Biochemist: The target is an EF-hand domain-containing protein from Naegleria, possibly a single domain of it. What site does our 77-residue minibinder occupy?

Target sequence: MSDLTETEFREAFSLHDNNSGVIPHDKLNTVMRLLGLAPSDNELRELISILDPSSSGNISLNNFVNEMRNRFSKTTQNQNIDEYMESFRLFDRDQDGFISTEELKHIMTTLGEKLSDHEVEDLLKEADPQRKGQIHYESFIRMCLQN

Starting binder: EEEEEEEEEELEKFEKKIEKYAKNGNPKKVIALFFLLFFFFLAKILLSANNGSARRFYRRLFRRVLRRFRRFRRRRR

Structural biologist: A largely helical, hydrophobic surface with acidic edges. Binder helix 2 lies against target residues including Phe88, Met108, Leu123 and Phe140, while helix 3 faces Glu113, Glu119 and Asp122. Every residue numbered 80 or higher is the target's. All structures and outcomes here are computed, not measured. Each trial is compared with the parent sequence, the best design so far, which only an improvement replaces.

Biochemist: What happens to binding with Glu10→Ile/Ile31→Met?

Structural biologist: It probably stays level. Position 10, in helix 1, only grazes the target either way. In helix 2, Met31 keeps isoleucine's contacts with target Leu123 and Glu126 and adds Asp122, without evident benefit.

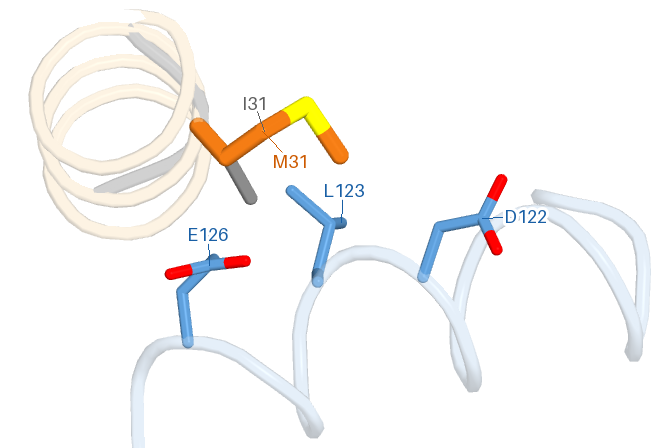
Ile31→Met beside Asp122, Leu123 and Glu126, with the old side chain gray, the new one orange and target residues blue. These views use one predicted model apiece and draw its polar contacts as dashes; the text follows the consensus of the predictions, so the two can differ.

Biochemist: How should Asn24→Ala/Phe62→His rank against the parent sequence?

Structural biologist: Above it in predicted binding, so both mutations carry forward. Position 24, in helix 1, has no lasting target contact either way. In helix 3, His62 rests on target Glu113 as phenylalanine does, and adds a hydrogen bond to its backbone. A polar ring may suit this loop, though neither mutation is tested alone.

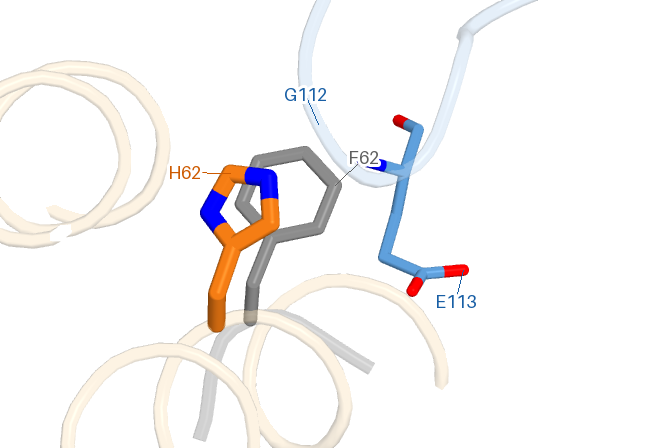
Phe62→His beside target Gly112 and Glu113.

Biochemist: Should I worry about Ile31→His?

Structural biologist: Yes, binding is predicted to worsen. Histidine touches the same three target residues as methionine, but the binder shifts and its Lys17 loses a hydrogen bond to the Gln146 backbone. A rigid, polar ring may fit beside Leu123 less well than an aliphatic chain.

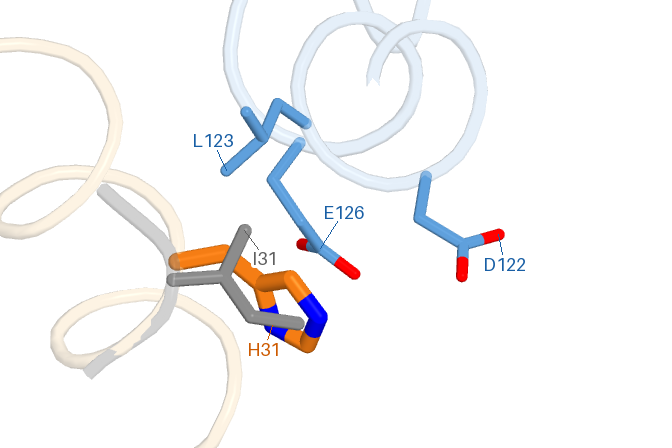
Ile31→His beside target Asp122, Leu123 and Glu126.

Biochemist: Does Lys29→Met retain less affinity than the parent sequence?

Structural biologist: No, predicted affinity is about the same. This helix 2 position still touches target Cys144 but loses its packing and backbone hydrogen bond with Met143, which therefore look dispensable.

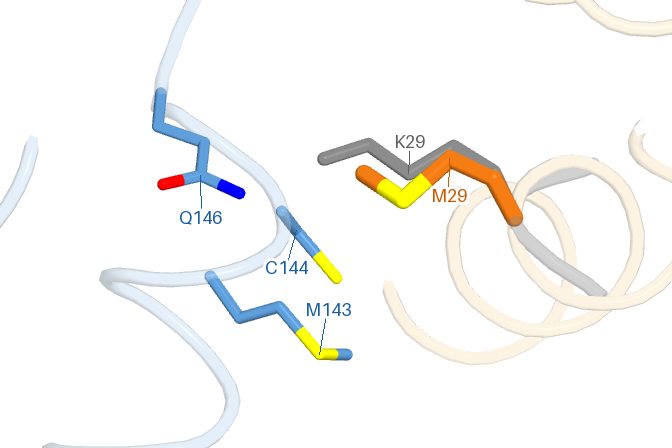
Lys29→Met beside target Met143, Cys144 and Gln146.

Biochemist: Assess whether Phe35→His/Arg73→Lys damages binding.

Structural biologist: It does; predicted binding suffers badly. In the parent sequence, Phe35 on helix 2 nestles among target Met108, Leu123, Ala127, Ile135 and Phe140, while Arg73 on helix 3 forms salt bridges with Glu119 and Asp122. The variant cannot be placed reliably. Burying polar histidine is a plausible cost, but lysine may contribute.

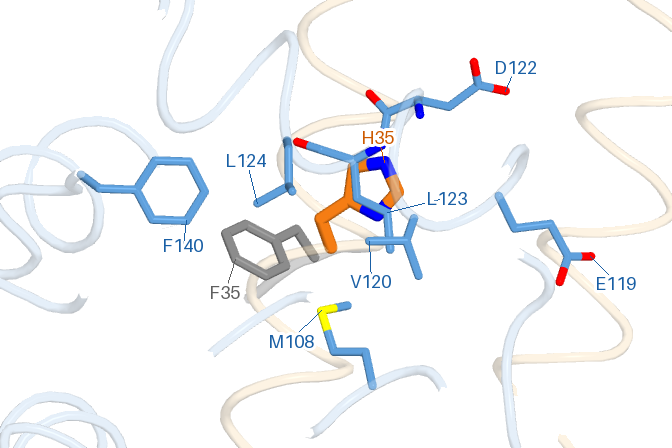
Phe35→His, laid onto the earlier pose, near target Met108, Leu123 and Phe140.

Biochemist: Briefly, what is the expected effect of Leu66→Phe?

Structural biologist: It is expected to diminish binding greatly. Leu66, in helix 3, touches target Glu113 and Leu115; phenylalanine keeps only Leu115. Helix 2 gains some packing, but binder Lys17 and Lys29 lose hydrogen bonds to the target backbone, suggesting that the bulkier ring disturbs the wider fit.

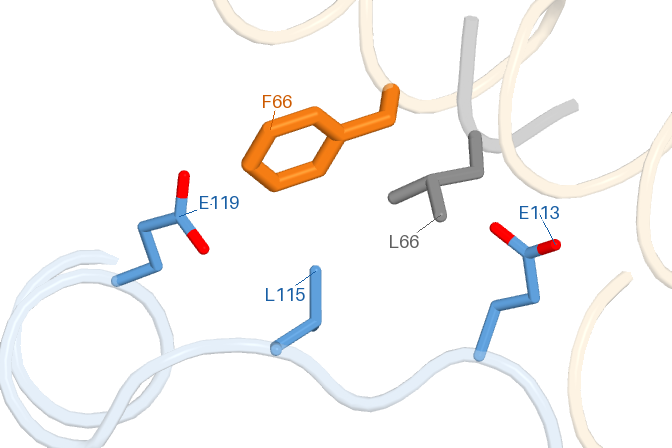
Leu66→Phe beside target Glu113, Leu115 and Glu119.

Biochemist: What happens when the binder carries Phe39→Ala/Arg63→Gln?

Structural biologist: Binding probably holds steady. In helix 2, Ala39 keeps target Phe88 but loses Phe91 and Leu104, while binder Phe35 picks up Leu104. In helix 3, Gln63 replaces a salt bridge to Glu113 with a hydrogen bond. Both original side chains may be replaceable, or their effects may cancel.

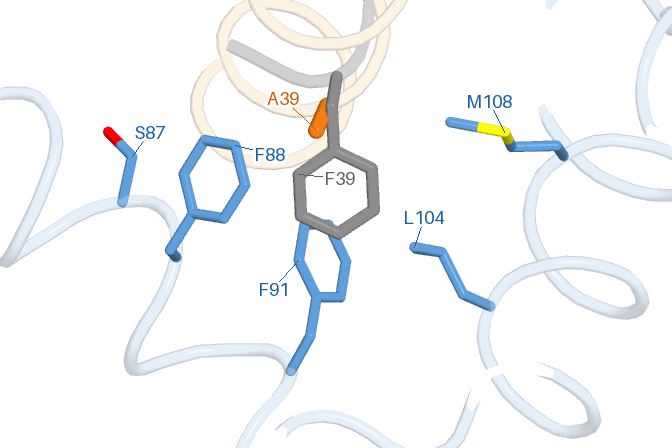
Phe39→Ala near target Phe88, Phe91 and Leu104.

Biochemist: Where should Ala32→Met rank?

Structural biologist: Level with the parent sequence, by prediction. The longer helix 2 side chain keeps target Phe140 and adds Met143 and Cys144, so there seems to be room here but little reward for filling it.

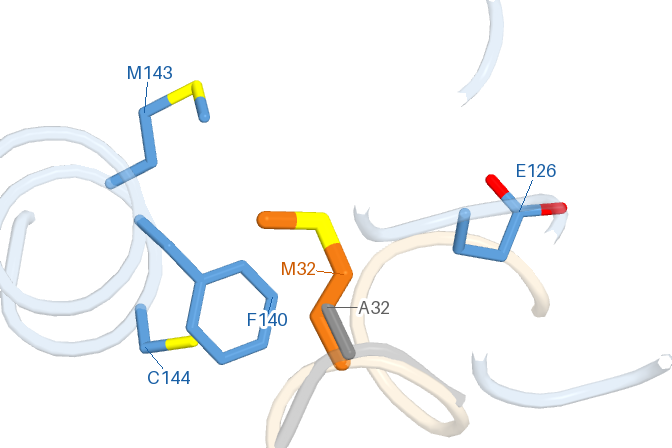
Ala32→Met beside target Phe140, Met143 and Cys144.

Biochemist: Is Arg70→Met cause for concern?

Structural biologist: Yes, binding is predicted to weaken. Methionine still reaches from helix 3 to target Glu119, but loses arginine's salt bridge there and its hydrogen bond to the Lys114 backbone. Extra packing along helix 2 apparently fails to compensate.

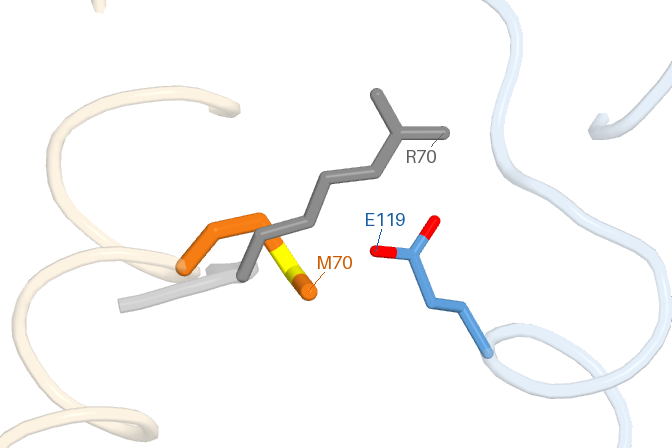
Arg70→Met beside target Glu119, with the old binder laid onto the new pose.

Biochemist: Does Phe39→Val retain less affinity?

Structural biologist: No, it is predicted to hold more, and joins the parent sequence. Valine keeps target Phe88 and Phe91 and releases Leu104. Binder Phe35 gains Leu104 and Leu124, and Phe38 trades Met108 for Leu123. A smaller hydrophobic residue may let its neighbors settle while still reaching Phe91, which alanine misses.

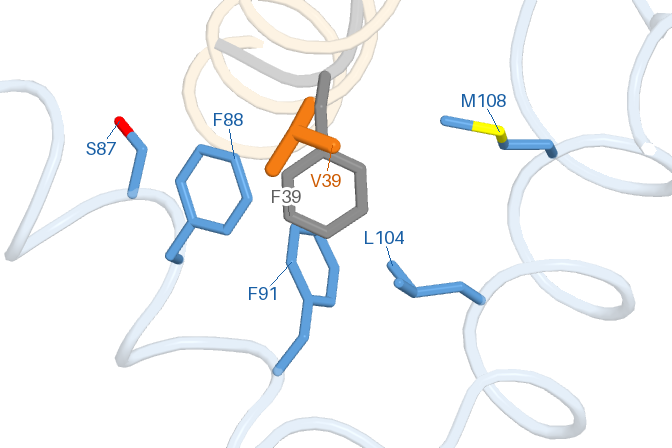
Phe39→Val near target Phe88, Phe91 and Leu104.

Biochemist: Does Ala32→Asn/Phe35→Leu damage binding?

Structural biologist: It doesn't; modelled binding improves, and both mutations are kept. Asn32 adds target Met143 to its Phe140 contact. Leu35 retains Met108, Leu123 and Phe140 but sheds the ring's other partners, and binder Lys29 loses contacts too. The contacts don't explain the gain, and neither mutation can take sole credit.

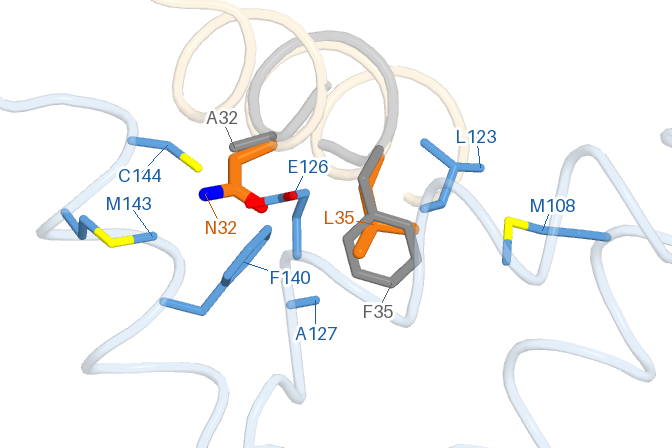
Ala32→Asn/Phe35→Leu near target Met108, Leu123, Phe140 and Met143.

Biochemist: What effect is expected from Glu9→Lys/Ile31→Met?

Structural biologist: Essentially none is expected. Position 9, in helix 1, has no persistent target contact with either charge, and Met31 again merely adds target Asp122.

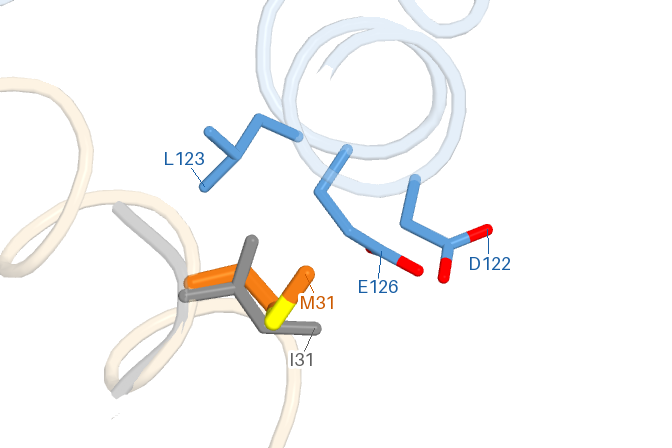
Ile31→Met beside target Asp122, Leu123 and Glu126.

Biochemist: What happens with Phe69→Gln/Arg73→Glu?

Structural biologist: Binding probably deteriorates sharply, and no dependable pose emerges. In the parent sequence, Phe69 on helix 3 covers target Glu119 and Leu123, while Arg73 pairs with Glu119 and Asp122 and hydrogen-bonds to His118. Glutamate would likely repel those acids, and glutamine offers less hydrophobic surface; either could be responsible.

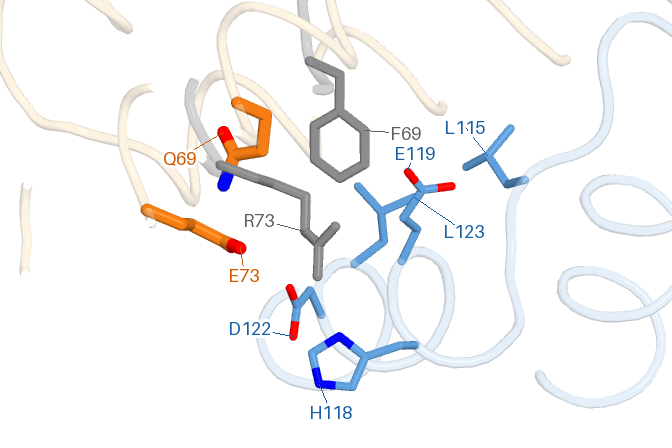
Phe69→Gln/Arg73→Glu, laid onto the earlier pose, near target His118, Glu119, Asp122 and Leu123.

Biochemist: How should Leu35→Asn/Leu36→Ala rank?

Structural biologist: Far below the parent sequence in predicted binding, with no trustworthy placement. Leu35 normally meets target Met108, Leu123 and Phe140, and its neighbor Leu36 meets Tyr84, Phe88 and Cys144. Making one polar and shortening the other plausibly hollows out the hydrophobic center of the interface.

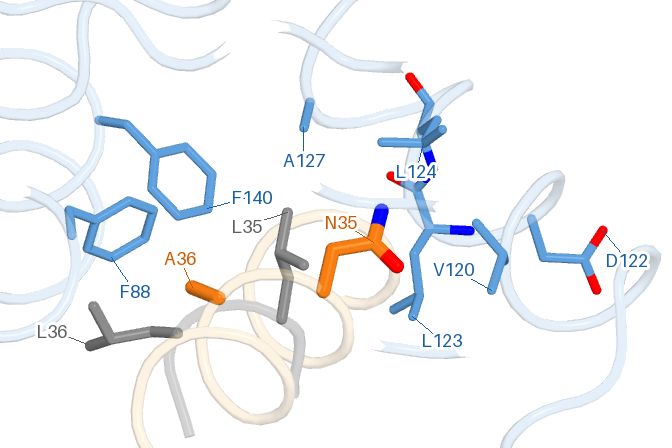
Leu35→Asn/Leu36→Ala, laid onto the earlier pose, near target Phe88, Leu123 and Phe140.

Biochemist: Should I worry about Lys28→Arg?

Structural biologist: No, it is predicted to leave binding alone. Both residues lean from helix 2 onto target Glu126. Arginine adds a salt bridge, perhaps too exposed to water to matter.

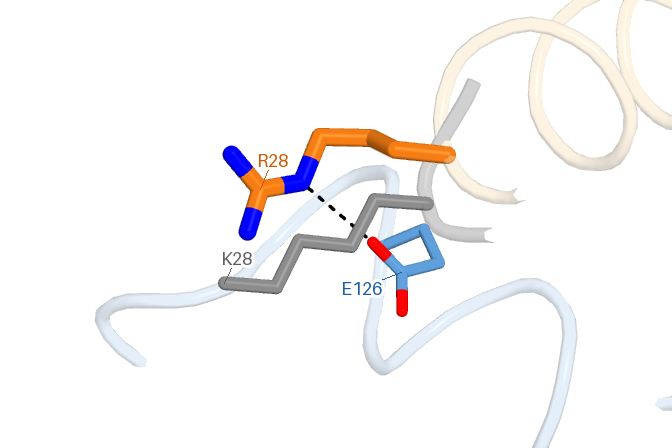
Lys28→Arg beside target Glu126.

Biochemist: Does Glu10→Leu/Lys17→Glu retain less affinity?

Structural biologist: No, computed affinity is about the same. Position 10 still only brushes the target. Glu17, also in helix 1, gives up lysine's hydrogen bonds to the Cys144 and Gln146 backbone, but binder Lys29 forms new ones to Met143 and Gln146, possibly compensating.

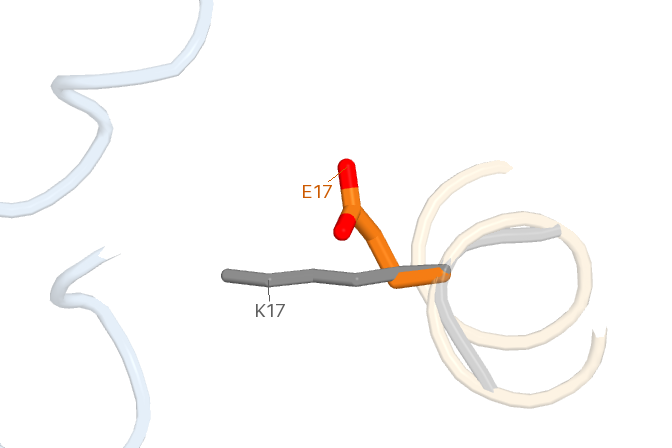
Lys17→Glu, with the old binder laid onto the new pose and no target residue near enough to draw.

Biochemist: Assess whether Glu10→Arg/Leu33→Phe damages binding.

Structural biologist: It does; predicted binding suffers. Position 10 goes from grazing target Asn80 to a salt bridge with Glu83, and Phe33, in helix 2, touches Cys144 as leucine does. Binder Lys17 loses its hydrogen bonds to the target backbone, this time without replacement. The larger ring may crowd that region, but the pair leaves the cause open.

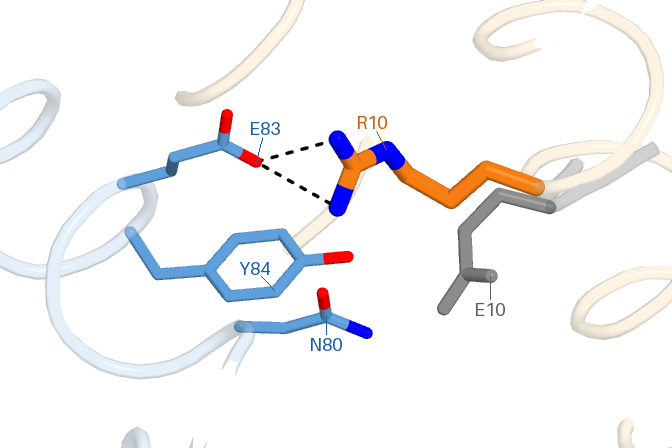
Glu10→Arg near target Asn80, Glu83 and Tyr84.

Biochemist: In short, what is expected of Glu10→Gln/Leu42→Pro?

Structural biologist: No appreciable change is expected. Gln10 gains a hydrogen bond to target Asn80, while Pro42 keeps Leu111 and exchanges Met108 for Ile107. Proline usually strains a helix, so its apparent tolerance within helix 2 deserves caution.

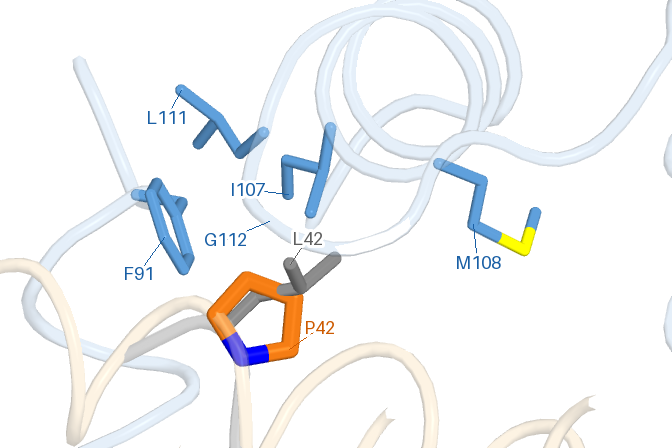
Leu42→Pro near target Ile107, Met108 and Leu111.

Biochemist: What happens to binding with Leu35→Gln/Phe40→Thr?

Structural biologist: It probably deteriorates severely. Along helix 2, Gln35 keeps target Leu123 and Phe140 but loses Met108, and Thr40 keeps Tyr84 but loses Glu83. Both put polar groups where hydrophobic ones sat, which a new salt bridge from binder Lys44 to Glu83 apparently cannot offset.

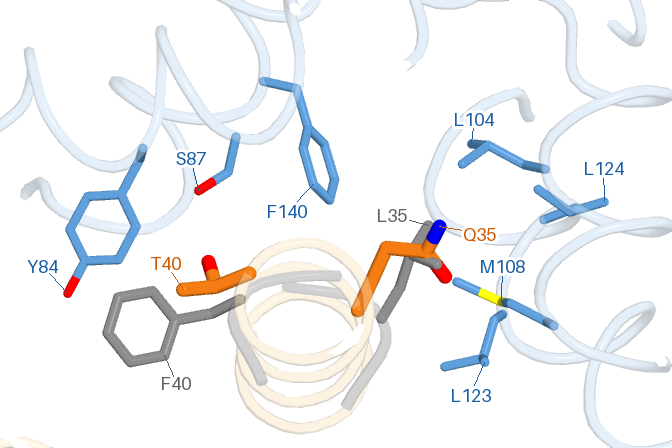
Leu35→Gln/Phe40→Thr near target Tyr84, Met108, Leu123 and Phe140.

Biochemist: Which design is best overall?

Structural biologist: The one carrying Asn24→Ala/Ala32→Asn/Phe35→Leu/Phe39→Val/Phe62→His. It is predicted to bind far better than the start, with a confidently modelled interface.

Final binder: EEEEEEEEEELEKFEKKIEKYAKAGNPKKVINLFLLLFVFFLAKILLSANNGSARRFYRRLHRRVLRRFRRFRRRRR

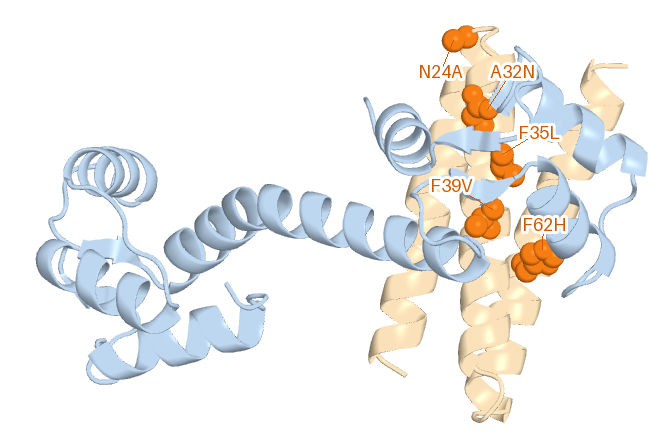
The final complex, with the target pale blue, the binder pale orange and side chains that differ from the start as orange spheres.

Biochemist: So what does this target want from a binder?

Structural biologist: The predictions favor a hydrophobic face on helix 2 where fit matters more than bulk: Leu35 against target Met108, Leu123 and Phe140, Leu36 and Phe40 against Tyr84, and a compact Val39 against Phe88 and Phe91. Position 31 suits an aliphatic chain, while 32 accepts more variety. On helix 3, they favor Arg70 and Arg73 facing the acidic patch of Glu119 and Asp122, with Leu66 on Leu115, Phe69 on Leu123 and possibly histidine at 62 beside Glu113.

They disfavor histidine at 31, phenylalanine at 66 and losing the charge at 70. Polar residues at 35 and an acid at 73 also look worth avoiding, though that evidence comes only from paired mutations. Extra contacts at the edges, even a salt bridge, need not improve predicted binding.